The target is an XRE family transcriptional regulator from Streptosporangiaceae.

Target sequence: MPPRRVTGDPSPTPLSDCIREHIEDQGISIRTLALRSESATTGQRLTAQWITDVLSGRVPRMPDMWRLEALAAGLGRDPDSVKAMAITQWIGWDVVDVPVGGGERLIFRVPKGYTPEQSSHLADELKKMIDSAGDQPDSDGQ

Starting binder sequence: MSKKVKVKVSETEEGDLIIIIEVDGIEFMLDPVKYKKNLSEKELIEKVKKKLEKFAKKFNIDPSKLIPPAIEKVKKIINQ

All structures and effects on binding described here were computed, not measured.

## Candidate 1

With E11L, E14R and I20L, the binder was expected to be far weaker than the starting design. No reliable binding arrangement emerged, so only the old contacts offer clues. The binder's Glu14, in a loop, had formed a salt bridge with the target's Arg67 and a hydrogen bond with Trp66, and arginine there would set positive charge against positive charge. The binder's Glu11 had only grazed the target's Arg61, while Ile20 had rested on its Trp93.

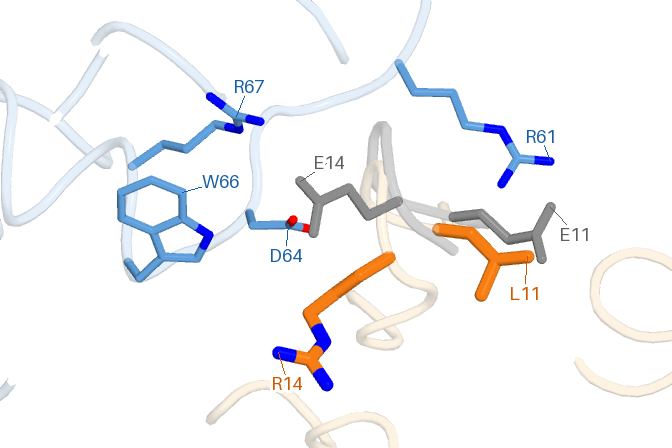
E14R and E11L near the target's Arg61, Asp64, Trp66 and Arg67, with old side chains gray, new ones orange and target residues blue. Here and below, any dashes link polar atoms that lie close in one sampled model; the text follows the consensus of the predictions, so the two can differ.

## Candidate 2

Pairing E14R with D16L also gave a design expected to bind much more weakly. The model could not place it with confidence. Asp16, on the binder's second strand, had sat near the like-charged Asp64 of the target, so leucine might have relieved some repulsion. Any such benefit was probably outweighed by the charge reversal facing the target's Arg67, though the two edits cannot be separated.

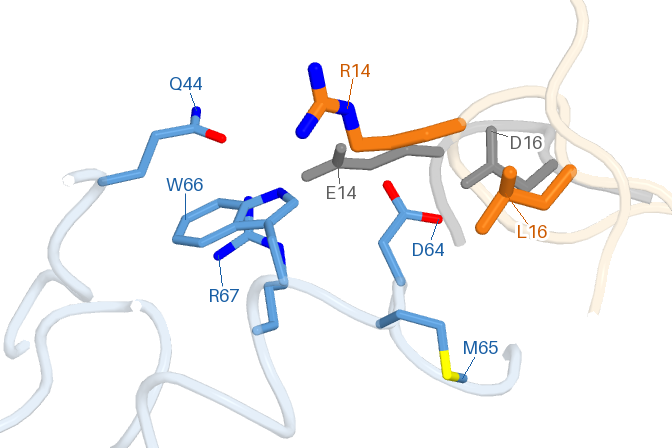
E14R and D16L with the target's Asp64, Met65, Trp66 and Arg67.

## Candidate 3

T12S, M29S and F59S together were expected to make a far weaker binder. Its position on the target was left uncertain. The binder's Met29, on the third strand, had lain against the target's Ile87, Ile91 and Trp93, and its helical Phe59 against Leu106, Met129 and Ile130. Small, polar serines would leave both greasy patches poorly covered. Serine could in principle preserve the hydrogen bond from the binder's Thr12 to the target's Asp64.

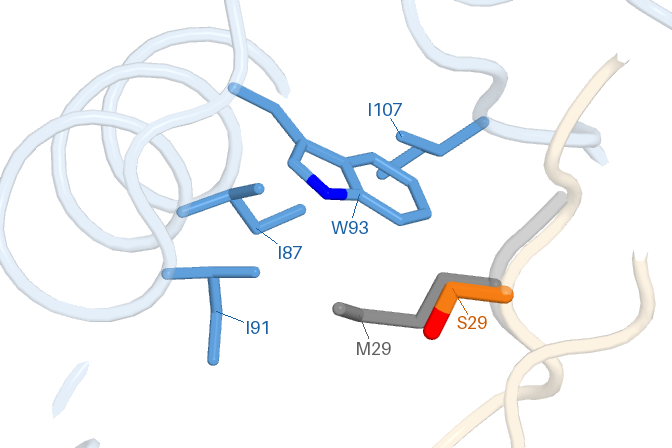
M29S, laid onto the earlier design's pose, beside the target's Ile87, Ile91, Trp93 and Ile107.

## Candidate 4

The candidate carrying E11S and E14S was expected to be a weaker binder. Ser14 hydrogen-bonded to the target's Asp64, but the glutamate's links to Trp66 and Arg67 were gone. Nearby, the binder's Thr12 and Glu13 lost backbone hydrogen bonds to the target's Arg61, although Thr12 gained packing on Met62 and Pro63. Ser11 was as peripheral as its predecessor, which suggests that the cost came mostly from position 14.

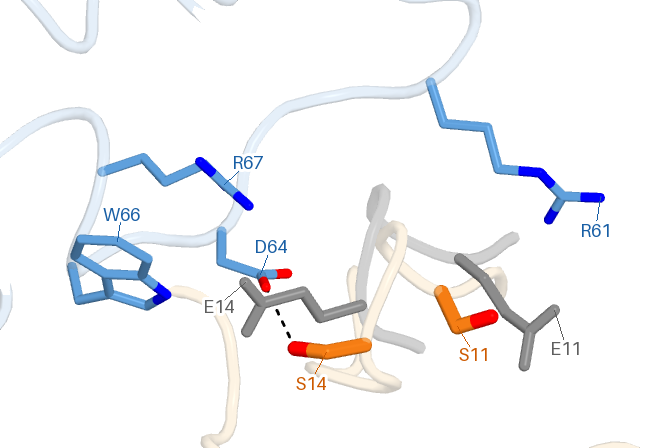
E14S and E11S with the target's Arg61, Asp64, Trp66 and Arg67.

## Candidate 5

E27T and F28L, both on the third strand, were expected to weaken binding greatly. No dependable complex was predicted. The binder's Glu27 had paired with the target's Arg109 through both backbone and salt bridge, and had leaned on Trp93. Its neighbor Phe28 had nestled among the target's Leu106, Phe108 and Leu126. Threonine lacks the charge and leucine the broad ring, so either could have undermined the pairing of the strands.

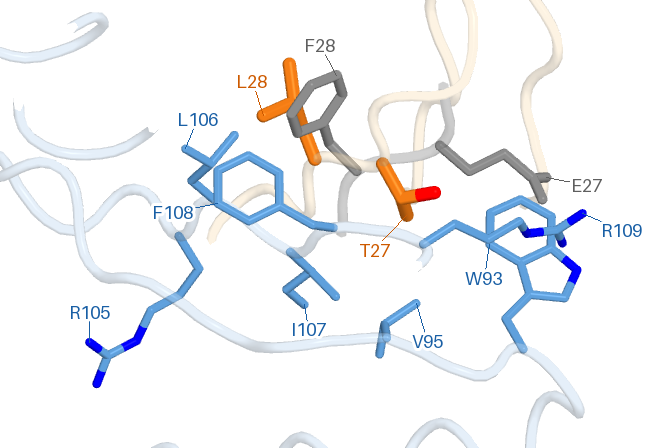
E27T and F28L against the target's Trp93, Leu106, Phe108 and Arg109.

## Candidate 6

Combining I20V, E27K and F55P produced what was expected to be a much weaker binder. It too had no trustworthy placement. Lys27 would repel the target's Arg109, and Val20 would offer less surface to its Trp93. Proline would remove the ring with which the binder's Phe55 had touched the target's Leu106, and might also disrupt the binder's helix.

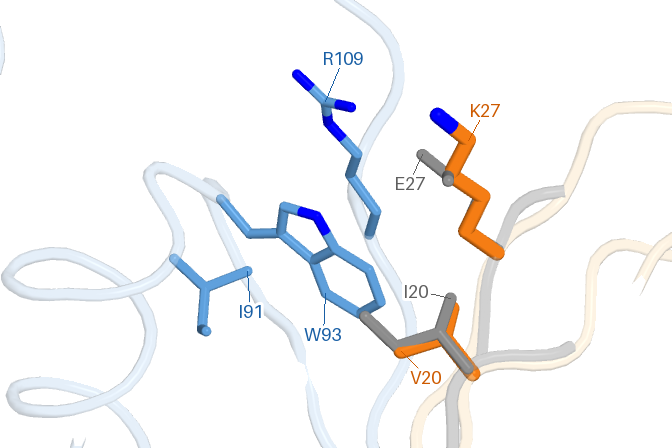
E27K and I20V, laid onto the earlier design's pose, near the target's Ile91, Trp93 and Arg109.

## Candidate 7

After T12D, E14Q and M29L, predicted binding was far weaker. The model settled on no clear arrangement. Asp12 would put a negative charge beside the target's Asp64, where threonine had made a hydrogen bond, and neutral Gln14 could not keep the salt bridge to Arg67. Leu29 at least remained hydrophobic, as the target's Ile87, Ile91 and Trp93 are.

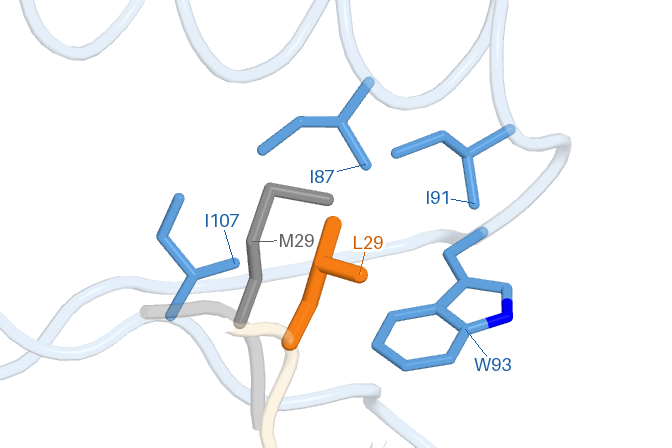
M29L beside the target's Ile87, Ile91, Trp93 and Ile107.

## Candidate 8

A design with E13M, E27Y and F28A was expected to be a far weaker binder. It could not be positioned reliably. Methionine would give up the hydrogen bond from the binder's Glu13 to the target's Trp50, and tyrosine the salt bridge to Arg109. Ala28 would leave a gap against the target's Leu106, Phe108 and Leu126. How these losses shared the blame is unknown.

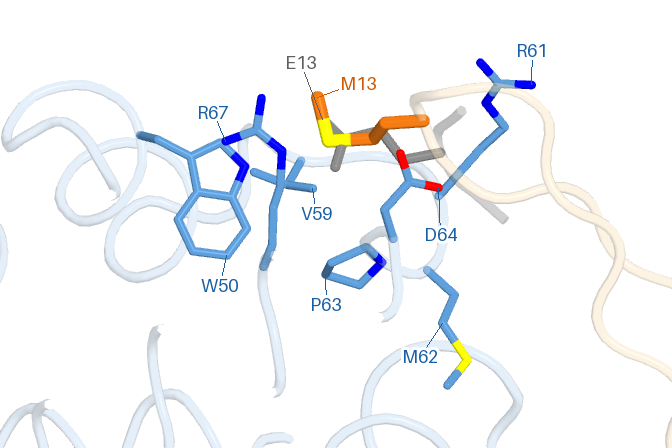
E13M among the target's Trp50, Val59, Arg61, Met62 and Asp64.

## Candidate 9

E11Y, E13H and M29I likewise yielded a binder expected to be much weaker. Its predicted placement was too doubtful to read contacts from. Histidine may have fitted poorly where the binder's Glu13 had met the target's Trp50 and Val59, and isoleucine, branched close to the backbone, may not have followed Met29's path toward Ile87 and Ile91. The old contacts say little about Tyr11.

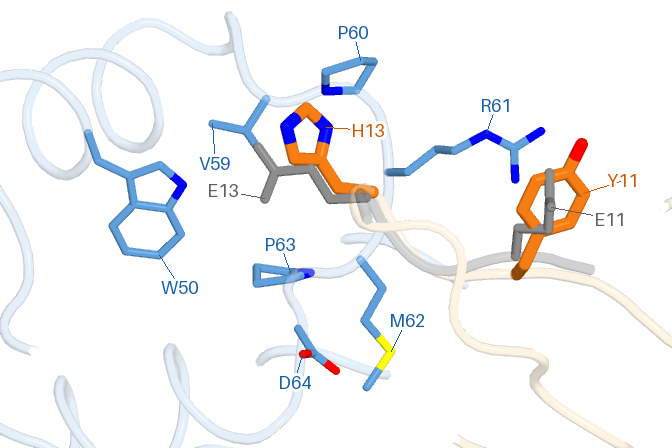
E13H and E11Y near the target's Trp50, Val59, Arg61 and Met62.

## Candidate 10

With E13M, P32Y and K58H, the design was expected to bind about as well as the starting one, which remained the best design so far. Met13 lost the hydrogen bond to the target's Trp50 but lay against Pro60 and Arg61 and kept its backbone pairing with Met62. The binder's loop residue Pro32 had touched only the target's Met65, whereas Tyr32 also reached Met62, Asp64 and Lys83 and hydrogen-bonded to the Pro63 backbone. On the binder's helix, His58 traded a salt bridge with the target's Asp135 for packing on Val100 and Ile130. Gains and losses may have cancelled.

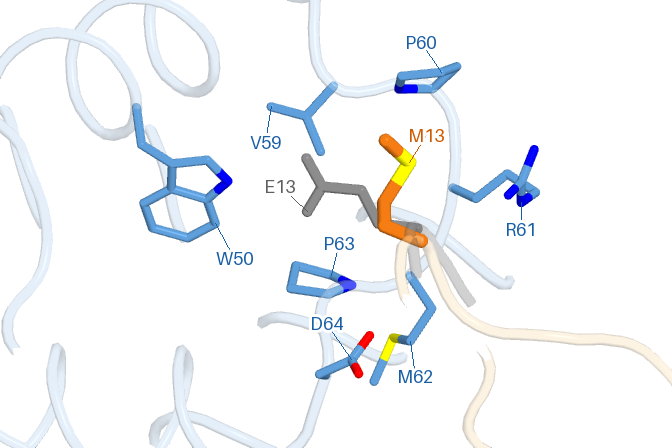
E13M with the target's Trp50, Pro60, Arg61 and Met62.

## Candidate 11

E11Q and K58Y gave a design expected to be a far stronger binder, and it became the best design so far. Gln11, like the glutamate, scarcely met the target's Arg61. Tyr58 abandoned the salt bridge to the target's Asp135 and laid its ring on Val100 and Ile130. Covering these hydrophobic residues is the likelier source of the gain, although neither edit was tested alone. Histidine had reached the same residues without a net benefit, perhaps because it is smaller and more polar, or because of its companion edits.

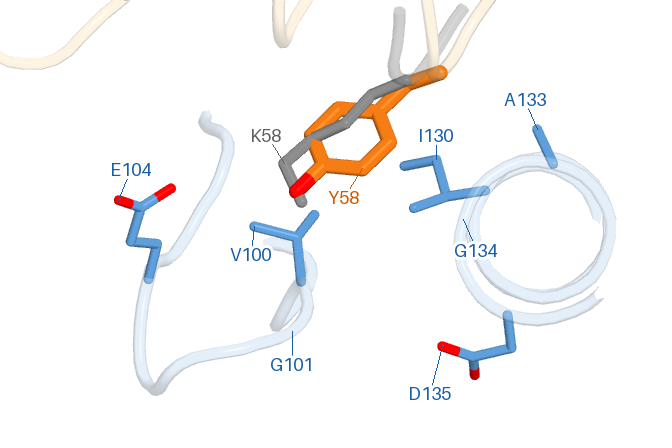
K58Y near the target's Val100, Ile130, Ala133 and Asp135.

## Candidate 12

Adding I26L, S40T and N60K was expected to make a stronger binder still, and all three were carried forward. On the binder's third strand, Ile26 had only brushed the target's Leu122, whereas Leu26 packed against Phe108. The binder's Met29 also gained contact with the target's Ile107, its Asp31 a hydrogen bond to the Arg105 backbone, and its Phe59 contact with Leu126. A snugger fit around Leu26 is plausible, but indirect help from loop positions 40 and 60, which made no lasting target contact, cannot be excluded.

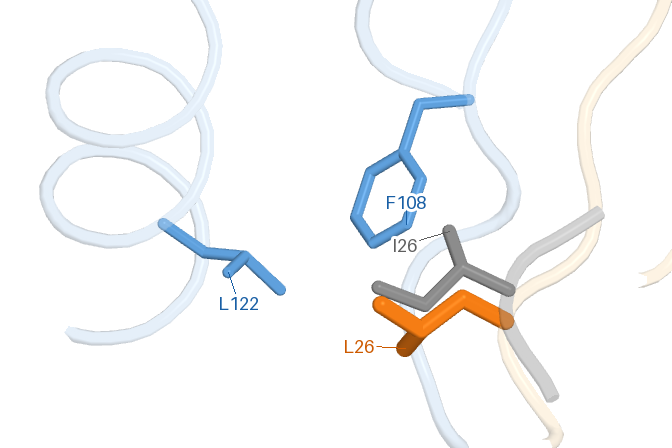
I26L beside the target's Phe108 and Leu122.

## Candidate 13

The edits E14D, I20L and E27P were expected to leave a far weaker binder than the best design so far. The binder shifted on the target. The shorter Asp14 no longer reached the target's Trp66 or Arg67, and Pro27 kept a backbone hydrogen bond with Arg109 but lost the salt bridge. Leu20 still rested on the target's Trp93. The binder's Leu26 and Phe28 came away from the target's Phe108 and Leu126, respectively, suggesting that the third strand had loosened.

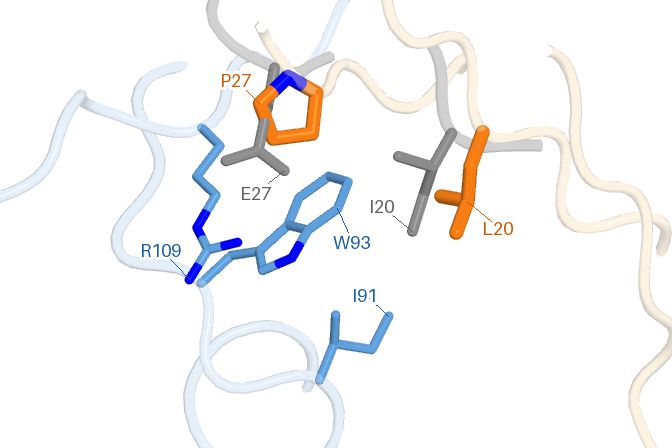
E27P and I20L with the target's Ile91, Trp93 and Arg109.

## Candidate 14

Q11E, E13S and E14D resulted in a binder expected to be weaker. The restored Glu11 formed a salt bridge with the target's Arg61, but Ser13 lost the glutamate's contacts with Trp50, Val59 and, as seen in the best design so far, Arg67. Asp14 did pair with the target's Arg67 this time, yet still missed Trp66. The loop appears to benefit from the reach of its glutamates.

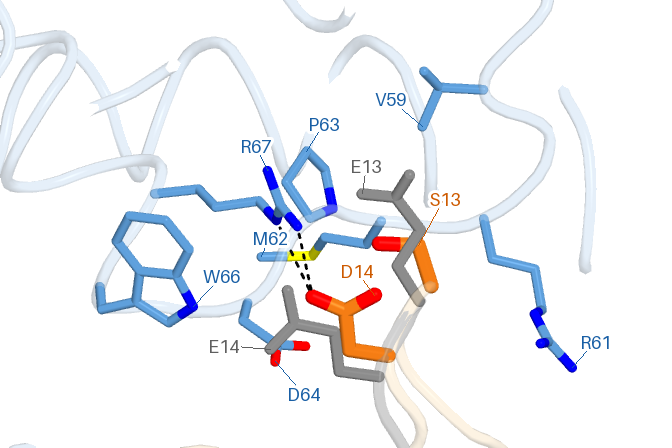
E13S and E14D near the target's Val59, Arg61, Asp64, Trp66 and Arg67.

## Candidate 15

With E14Y and E27V, a much weaker binder was expected. No convincing complex was found. Each edit removed a glutamate that had paired with a target arginine, Arg67 for position 14 and Arg109 for position 27, and neither tyrosine nor valine could supply that charge.

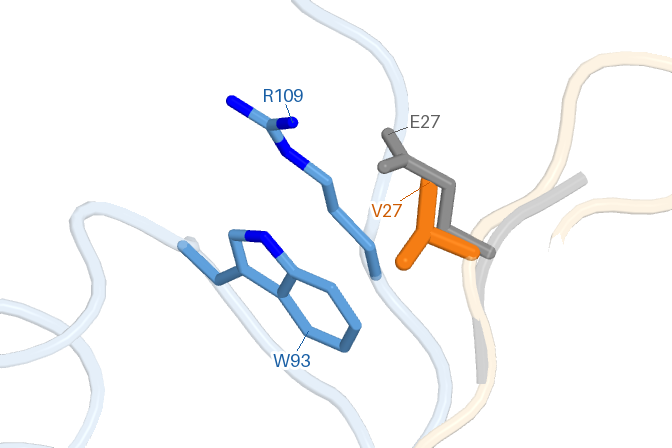
E27V, laid onto the earlier design's pose, beside the target's Trp93 and Arg109.

## Candidate 16

M29L and E53R left the expected binding essentially unchanged and were not adopted. Leu29 reproduced methionine's packing on the target's Ile87, Ile91, Trp93 and Ile107, along with the backbone pairing to Ile107. Helical position 53 made no persistent target contact. The binder's Leu26 moved from the target's Phe108 to Leu126, and its Asp31 lost the hydrogen bond to Arg105. Leucine thus seems tolerated at 29, pointing to T12D or E14Q as the trouble in candidate 7.

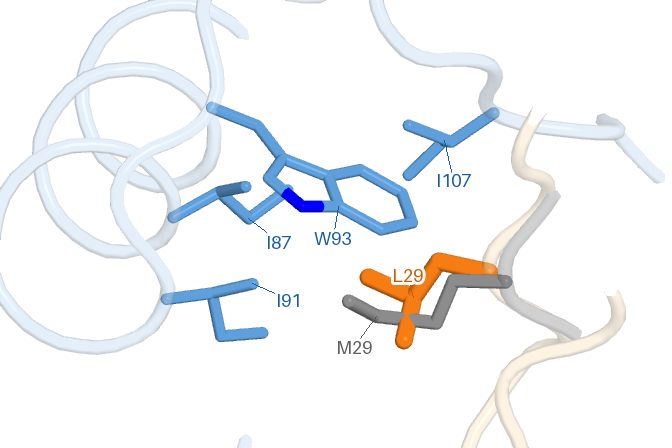
M29L against the target's Ile87, Ile91, Trp93 and Ile107.

## What the target wants

The best design overall was candidate 12, which carried E11Q, I26L, S40T, K58Y and N60K. Its interface was predicted with confidence, and it was expected to be a far stronger binder than the start.

Final binder sequence: MSKKVKVKVSQTEEGDLIIIIEVDGLEFMLDPVKYKKNLTEKELIEKVKKKLEKFAKYFKIDPSKLIPPAIEKVKKIINQ

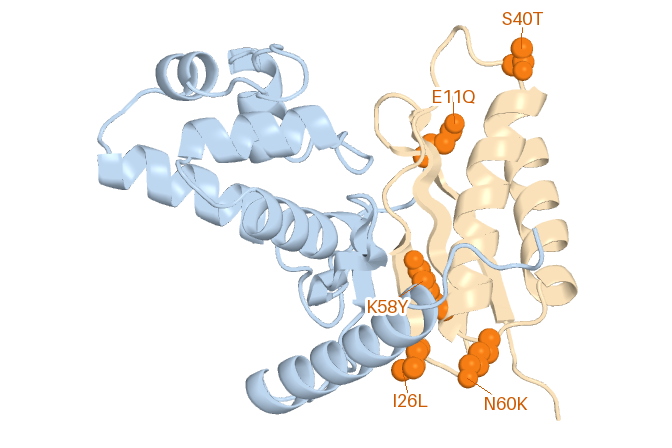
The final complex, with the target pale blue, the binder pale orange and side chains that differ from the start as orange spheres.

The predictions favor a binder strand paired with the target's Ile107 and Arg109, with hydrophobic side chains on both faces. On the binder, that means leucine at 26, phenylalanine at 28, and methionine or leucine at 29. They also favor aromatic rings on the binder's helix: Phe55 and Phe59 against the target's Leu106, and Tyr58, which in the final model covered Val100, Ile130 and Ala133 and hydrogen-bonded to the Val100 backbone.

Around this core, they favor glutamates at binder positions 14 and 27, facing the target's Arg67 and Arg109. Every candidate that replaced either was expected to be weaker, though other edits always came along. Thr12 suited the target's Asp64, and Glu13 its Trp50 and Arg67, although methionine at 13 was accommodated once. The changes to avoid, by these predictions, are shortening, neutralizing or reversing the charges at 14 and 27, shrinking the large hydrophobic side chains, and putting proline in the binding strand or helix.